# Redesigning a nanobody against a DUF4157 protein

The target was a DUF4157 domain-containing protein from Bacteroidales.

Target sequence: MLRELLFLASMLFTDISKVRRLRLKPMTHFPFRGYLLLMWCGIIVFRRENRSRIVELMRSGEWSELLRHETVHLEQARRCGGWKRFYLSYLWQWLKCKPWKKPYKKAYYDNPYEKEAYKN

Starting nanobody, numbered sequentially along the chain: QVQLQESGGGLVQSGGSLRLSCAASRNSARHLSAGWYRQAPGNQRELVASILGEDNINYVDSVKGRFTISRDIAENTVYLQMNSLNPEDTAVYYCKGEFVEPKFLDDYWGKGTQVTVSS

Predicted complex (target, then binder):
């Protein structure tokens, strides 16, 4: 766990302008259970235990829409001027959704960053 | 919310057959995988069979060659054909479904159906 946390934290200091494509990174402890995948600082993180599920989504033709969604987050981060600025803004928008007063998926979908990513 | 509804359980003599069905109520989420689990009294719930997509199938050793898992994608239904049943197969059988709701992976369980195999 600690090694993976340090890796994820180190990614906040990477240069967003050098991200050419979103690459996949299997991890043991991240993302939190309930998430199939998420984009973190230019990589798509998924739990190693879900590798076969990711492969199945690629085979079924649903991968391109998920990739488009995560690419919007990359563009949002570029507009914010870096990873740290983006994630602080994302957290702030999420807190404004009052996540302690609703189911976690509702708070997720209410975030303006997620609303934008699900639009086309 | 997805609701799973099991059917097909009951009492059968040793050597007989049963076919379990598990219908999913919702069509909007991607039904990625399904499984059948069983729990005998005093035991932990154990995996019996699983299917990911259409063709990634696994069975516990004790049912190989006797049980067949299948699914009907169009009907959102999963089946377990149970042949050559013996009293050791007696348990409550549970359907489990894994659904993708864009980036979320959610598990749902049925209420269970009793299978009793008499000698």
């Amino acid at each position: 766990m600690l090694r993976e946390l340090l890796f994820l934290a180190s990614m906040l200091f990477t240069d967003i302008s050098k991200v050419r494509r979103l690459r996949l990174k299997p991890m043991t402890h991240f993302p939190f259970r309930g998430y199939l995948l998420l984009m973190w600082c230019g990589i798509i993180v998924f739990r190693r235990e879900n590798r076969s599920r990711i492969v199945e989504l690629m085979r079924s033709g649903e991968w391109s829409e998920l990739l488009r969604h995560e690419t919007v987050h990359l563009e949002q981060a570029r507009r914010c001027g870096g990873w740290k600025r983006f994630y602080l803004s994302y957290l702030w928008q999420w807190l404004k959704c009052k996540p302690w007063k609703k189911p976690y998926k509702k708070a997720y979908y209410d975030n303006p960053y997620e609303k934008e990513a699900y639009k086309n | 919310q997805v609701q799973l509804q099991e059917s097909g359980g009951g009492l059968v003599q040793s050597g007989g057959s049963l076919r379990l069905s598990c219908a999913a109520s919702r069509n909007s989420a991607r039904h990625l995988s399904a499984g059948w689990y069983r729990q005998a009294p005093g035991n932990q719930r154990e995996l019996v069979a699983s299917i990911l997509g259409e063709d990634n199938i696994n069975y516990v050793d004790s049912v190989k060659g006797r049980f067949t898992i299948s699914r009907d994608i169009a009907e959102n239904t999963v089946y377990l054909q149970m042949n050559s049943l013996n009293p050791e197969d007696t348990a409550v059988y549970y359907c489990k479904g894994e659904f993708v709701e864009p980036k979320f992976l959610d598990d749902y369980w049925g209420k269970g159906t009793q299978v009793t195999v008499s000698s």

Every structure and binding verdict here was predicted by computation rather than measured.

## 1. Lys103Pro

The first design put proline in place of Lys103 in the binder's CDR3 loop. The lysine lay against target Leu37, His69 and Glu70, forming a salt bridge with the glutamate and a backbone hydrogen bond with Leu36. The binder bearing Lys103Pro outperformed the starting nanobody in the predictions, and the change was kept.

Proline nestled against target Tyr35, Leu37 and Tyr108, with backbone hydrogen bonds to Leu36 and Leu37. Its rigid, nonpolar ring may have steadied the loop enough to outweigh lost salt bridges to target Glu70, Glu62 and Lys105.

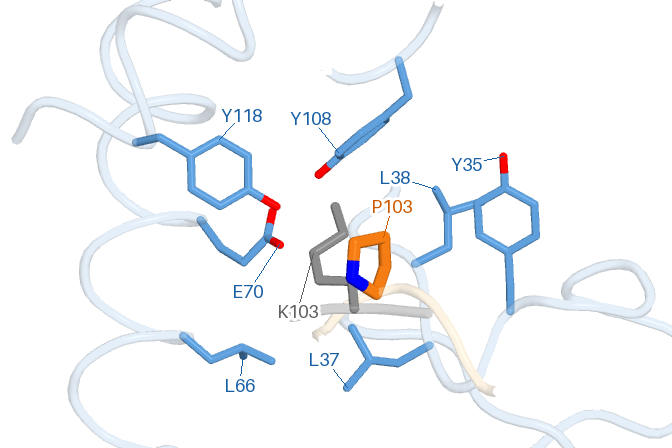
Lys103Pro, with the old side chain gray, the new one orange, and target residues including Tyr35, Glu70 and Tyr108 blue. In every panel, a dashed line is a polar contact in that particular model; some don't hold up in repeat predictions, and the text doesn't count them.

## 2. Pro102Leu

Next door, binder Pro102 became leucine. The proline touched target Leu57 and Leu66, and its backbone hydrogen-bonded to Tyr118. Calculations indicated that Pro102Leu was roughly neutral toward complex formation, so proline stayed.

Leucine retained the backbone bond and the Leu66 contact while trading target Leu57 for Leu37, apparently an even exchange of hydrophobic partners.

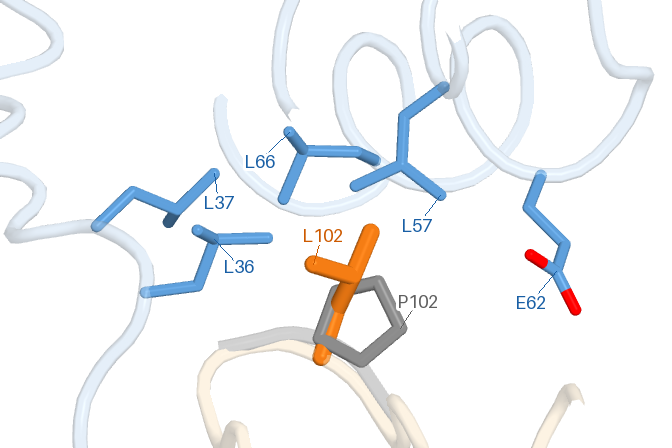
Pro102Leu beside target Leu37, Leu57 and Leu66.

## 3. Pro102Ala

The same proline, resting on target Leu57 and Leu66, was then changed to alanine. In the model, Pro102Ala looked like neither a better nor a worse binder than the best design so far, and it was set aside.

Alanine preserved only the backbone bond to target Tyr118, suggesting that the leucine contacts contributed little.

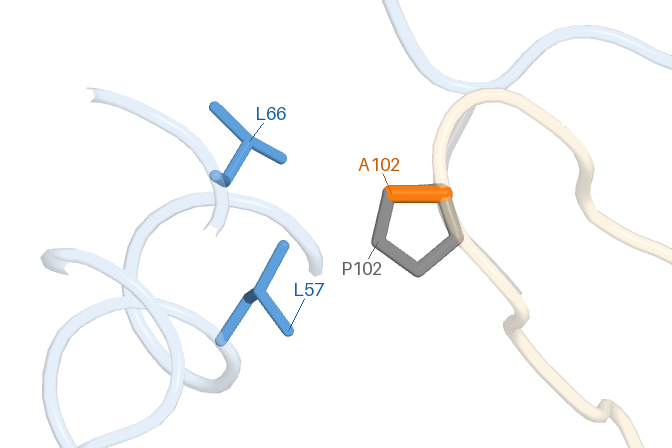
Pro102Ala with target Leu57 and Leu66.

## 4. Phe104Ser

Serine replaced binder Phe104, whose ring sat among target Tyr35, Tyr104, Lys105, Tyr108 and Tyr109. With Phe104Ser introduced, the predicted verdict for binding was severe impairment, and phenylalanine stayed.

Serine hydrogen-bonded to target Lys105 and Tyr109, but the ring's contacts vanished, and binder Pro103 lost touch with target Tyr35 and Tyr108. A small polar group probably could not fill this aromatic pocket.

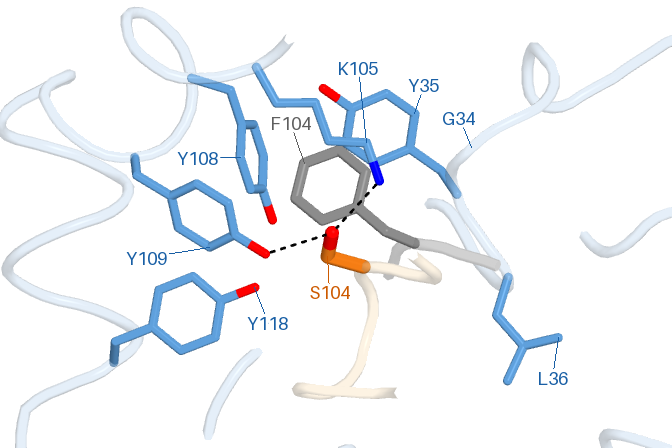
Phe104Ser among target Tyr35, Lys105, Tyr108 and Tyr109.

## 5. Pro103Asn

Binder Pro103, which leaned on target Tyr35, Leu37 and Tyr108, became asparagine. Predicted binding moved downward from the best design so far, and the change was dropped.

Asparagine kept the backbone bond to target Leu36 and hydrogen-bonded to His69, Glu70, Tyr108 and the Leu37 backbone. Polar groups must shed water to make such bonds, so these may not have repaid the loss of proline's rigidity and nonpolar contacts.

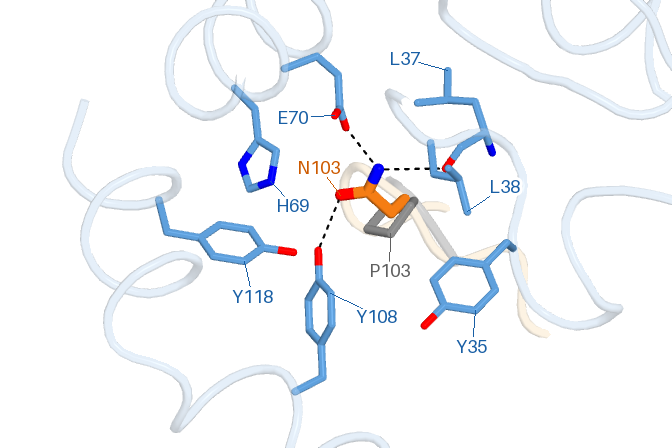
Pro103Asn with target Leu37, His69, Glu70 and Tyr108.

## 6. Glu101Lys/Pro102His

Two CDR3 residues changed together. Binder Glu101 only grazed target Tyr109, while Pro102 met target Leu57, Leu66 and Tyr118. Introducing Glu101Lys/Pro102His gave an improvement in predicted binding, and both changes were carried forward.

His102 settled against target Leu66 and His69 and hydrogen-bonded to Glu70 and Tyr118. Both new residues bonded to target Tyr109 through their backbones, although binder Pro103 slipped off target Leu37. Histidine's flat, polar ring plausibly suited this mixed surface, but neither change was tested alone, so the credit belonged to the pair.

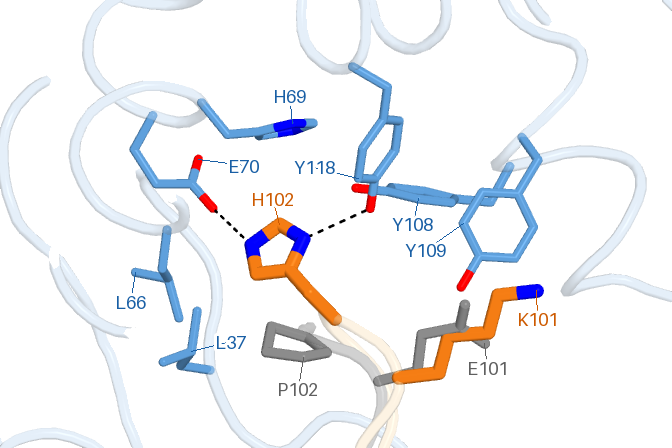
Glu101Lys/Pro102His with target Leu66, His69, Glu70, Tyr109 and Tyr118.

## 7. Leu32His/Lys101Phe

This design changed CDR1's Leu32, which lay along target Arg53 and Glu56, and binder Lys101, whose backbone bonded to target Tyr109. The binder bearing Leu32His/Lys101Phe was predicted to underperform the best design so far, and neither change was kept.

His32 retained leucine's partners, adding target Leu57 and a hydrogen bond to the Arg53 backbone. Phe101 preserved the Tyr109 bond. The contacts did not explain the decline, and either change could have caused it.

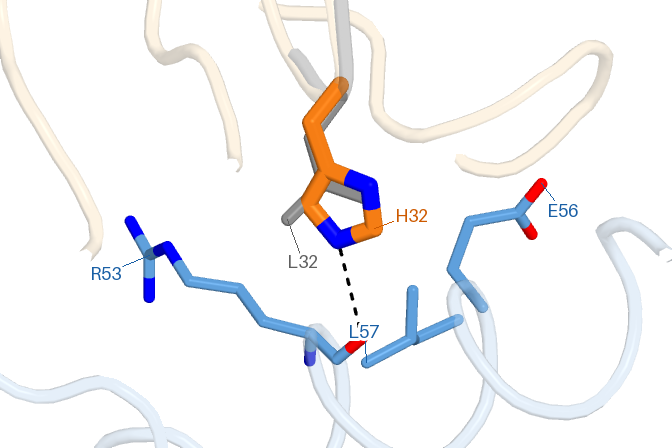
Leu32His beside target Arg53, Glu56 and Leu57.

## 8. His102Tyr/Pro103Lys

Tyrosine replaced binder His102, with its hydrogen bonds to target Glu70, Tyr109 and Tyr118, and lysine replaced Pro103, which touched target Tyr35 and Tyr108. Calculations indicated that the pair disfavored complex formation, so it was discarded.

Lys103 recovered its salt bridge to target Glu70, but Tyr102 merely rested against Tyr118, without histidine's hydrogen bonds. Binder Lys101, Phe104 and Leu105 also lost contacts, hinting that the larger pair unsettled the loop.

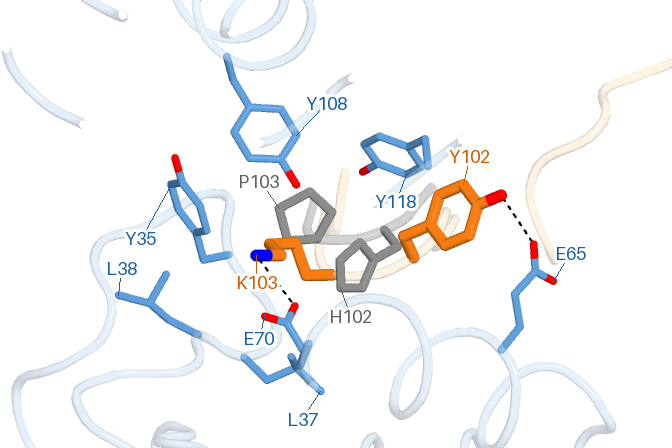
His102Tyr/Pro103Lys with target Tyr35, Glu70, Tyr108 and Tyr118.

## 9. Asp107Glu

Farther along CDR3, Asp107, which had no lasting contact with the target, became glutamate. The Asp107Glu variant looked like a better binder in the model than the best design so far, and took its place.

Glu107 found no stable partner on the target either, so the contacts left the gain from this longer acidic side chain unexplained.

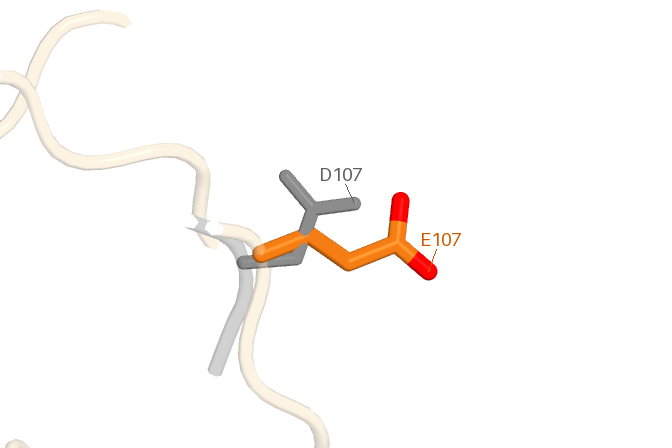
Asp107Glu, with no target residue close enough to be drawn.

## 10. Leu105Val

Valine replaced binder Leu105, which touched target Leu36 and shared a backbone hydrogen bond with Gly34. The computed verdict for binding was impairment, and leucine stayed.

Valine made the same contacts, so they offered no explanation. Its shorter side chain, branched close to the backbone, may have fitted less comfortably.

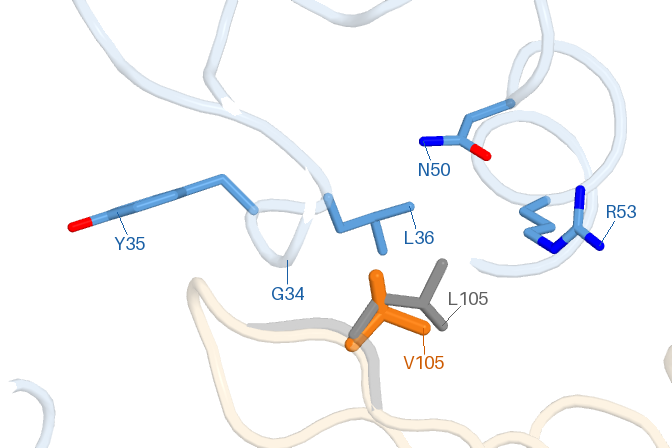
Leu105Val near target Gly34, Leu36 and Arg53.

## 11. Pro103Tyr

Binder Pro103, still seated against target Tyr35 and Tyr108, became tyrosine. The direction for predicted binding was sharply downward, and proline was retained.

Tyrosine added contacts with target Leu37 and Leu38 and hydrogen-bonded to Glu70. However, binder Lys101 and His102 lost their backbone bonds to target Tyr109, and His102 left target Leu66. Like lysine and asparagine here, tyrosine reached Glu70 yet fared worse than proline, suggesting that loop shape mattered more.

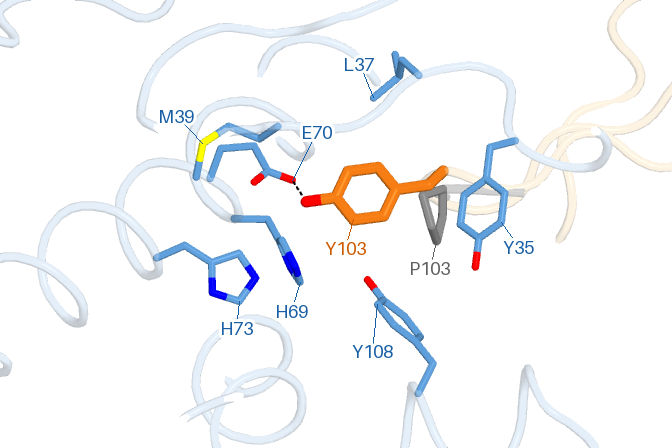
Pro103Tyr among target Tyr35, Leu37, Glu70 and Tyr108.

## 12. Asp55Lys

In CDR2, Asp55 formed a salt bridge with target Arg59 but also sat near the negative charge of target Glu56. Introducing Asp55Lys gave no real shift in predicted binding, so aspartate stayed.

Lysine made no persistent contact with the target. Losing an attraction and a repulsion together may have balanced out.

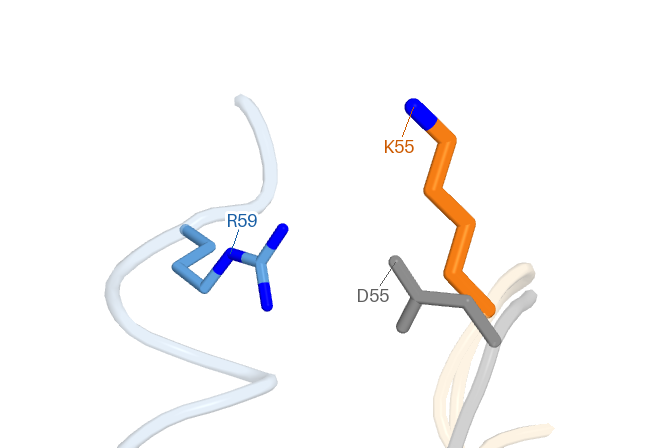
Asp55Lys with target Arg59.

## 13. Glu54Leu

The neighboring binder residue, Glu54, only brushed target Glu56 and was changed to leucine. The binder bearing Glu54Leu was predicted to perform like the best design so far and was not adopted.

Leucine was just as marginal a partner for Glu56, so this position probably lay too far out for the swap to matter.

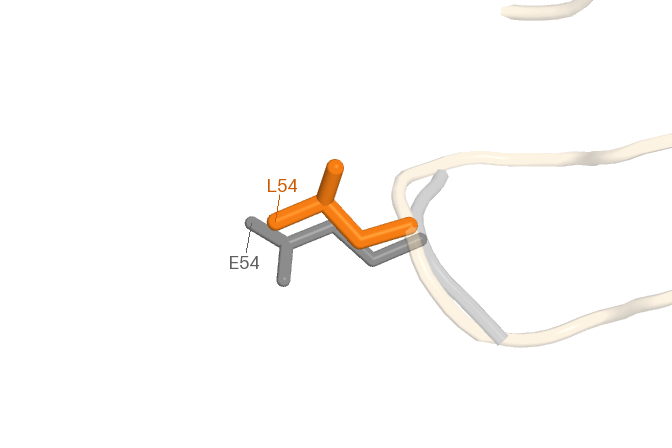
Glu54Leu, with no target residue near enough to be shown.

## 14. Phe104Lys

Lysine replaced binder Phe104 amid target Tyr35, Tyr104, Lys105, Tyr108 and Tyr109. Calculations indicated that Phe104Lys strongly disfavored complex formation, and it was rejected.

The lysine touched target Tyr35 and hydrogen-bonded to Tyr104 but missed the rest. Binder Asp106 lost its salt bridge to target Lys105, and binder Lys101 its bond to target Tyr109. Together with the serine result, this suggested that the pocket needed a broad nonpolar ring.

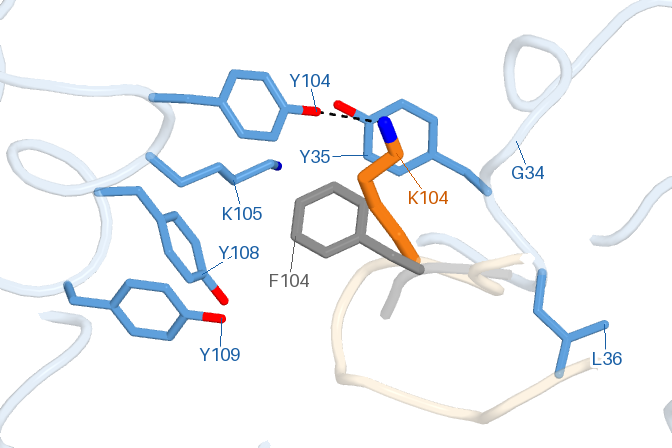
Phe104Lys among target Tyr35, Tyr104, Lys105, Tyr108 and Tyr109.

## 15. Leu52Glu

CDR2's Leu52, which lay across target Ser52, Arg53 and Glu56 on a helix, became glutamate. In the model, Leu52Glu looked like a far worse binder than the best design so far, so leucine stayed.

Glutamate managed only a hydrogen bond to target Ser52. It probably sacrificed a snug nonpolar fit while bringing negative charge toward Glu56.

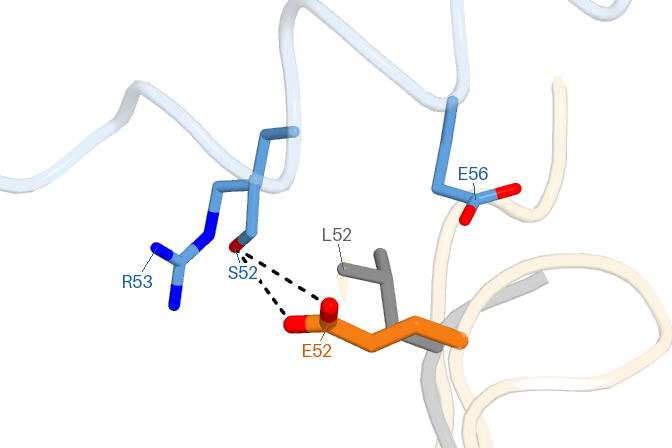
Leu52Glu beside target Ser52, Arg53 and Glu56.

## 16. Arg30Pro/Leu52Phe

Proline replaced CDR1's Arg30, which touched target Ser60 and Glu62, while phenylalanine replaced binder Leu52 against target Ser52, Arg53 and Glu56. With both introduced, the predicted verdict for binding was a large impairment, and neither was kept.

Pro30 had no lasting hold on the target, and Phe52 kept Arg53 and Glu56 but lost Ser52. The missing arginine contacts, a stiffened CDR1 or the bulkier ring could each have contributed.

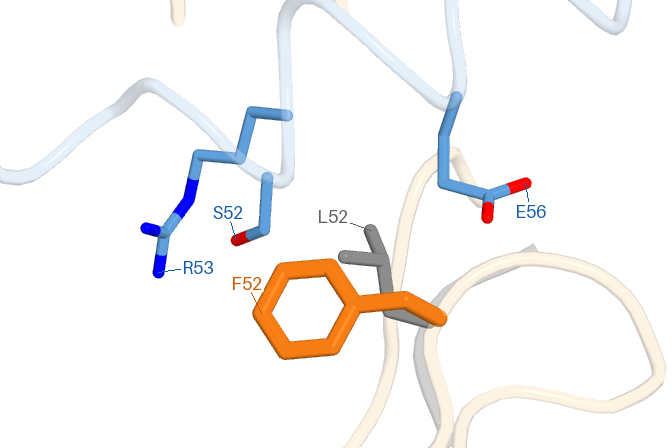
Leu52Phe beside target Ser52, Arg53 and Glu56.

## What this target wants from a binder

The best design overall carried Glu101Lys/Pro102His/Lys103Pro/Asp107Glu. It was predicted to bind far better than the starting nanobody, with a confidently modeled interface.

Final sequence: QVQLQESGGGLVQSGGSLRLSCAASRNSARHLSAGWYRQAPGNQRELVASILGEDNINYVDSVKGRFTISRDIAENTVYLQMNSLNPEDTAVYYCKGEFVKHPFLDEYWGKGTQVTVSS

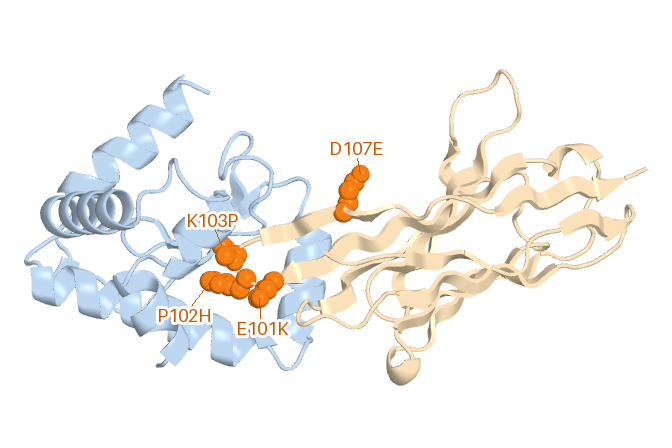
The whole final complex, with the target pale blue, the binder pale orange and the side chains that differ from the start as orange spheres.

CDR3 carried most of the interface. There, the predictions favored an aromatic Phe104 among the target's tyrosines, a compact, rigid Pro103 beside it, and leucine over valine at binder position 105. They also favored Lys101 and His102 as a pair, with hydrogen bonds reaching target Glu70, Tyr109 and Tyr118, and glutamate at binder position 107 for reasons unknown. Salt bridges from binder Glu98 to target Arg53 and from binder Asp106 to target Lys105 were present but never tested directly.

Outside CDR3, the predictions favored the nonpolar binder Leu52 against the target helix, while the changes tried at binder positions 54 and 55 made little difference. Binder Arg30 and Leu32 seemed worth keeping, though each was changed only as part of a pair.

The predictions argued against small polar or charged side chains at binder position 104, an acid at 52, and giving up proline at 103 to gain polar contacts. At those positions, new hydrogen bonds did not appear to make up for a poorer fit.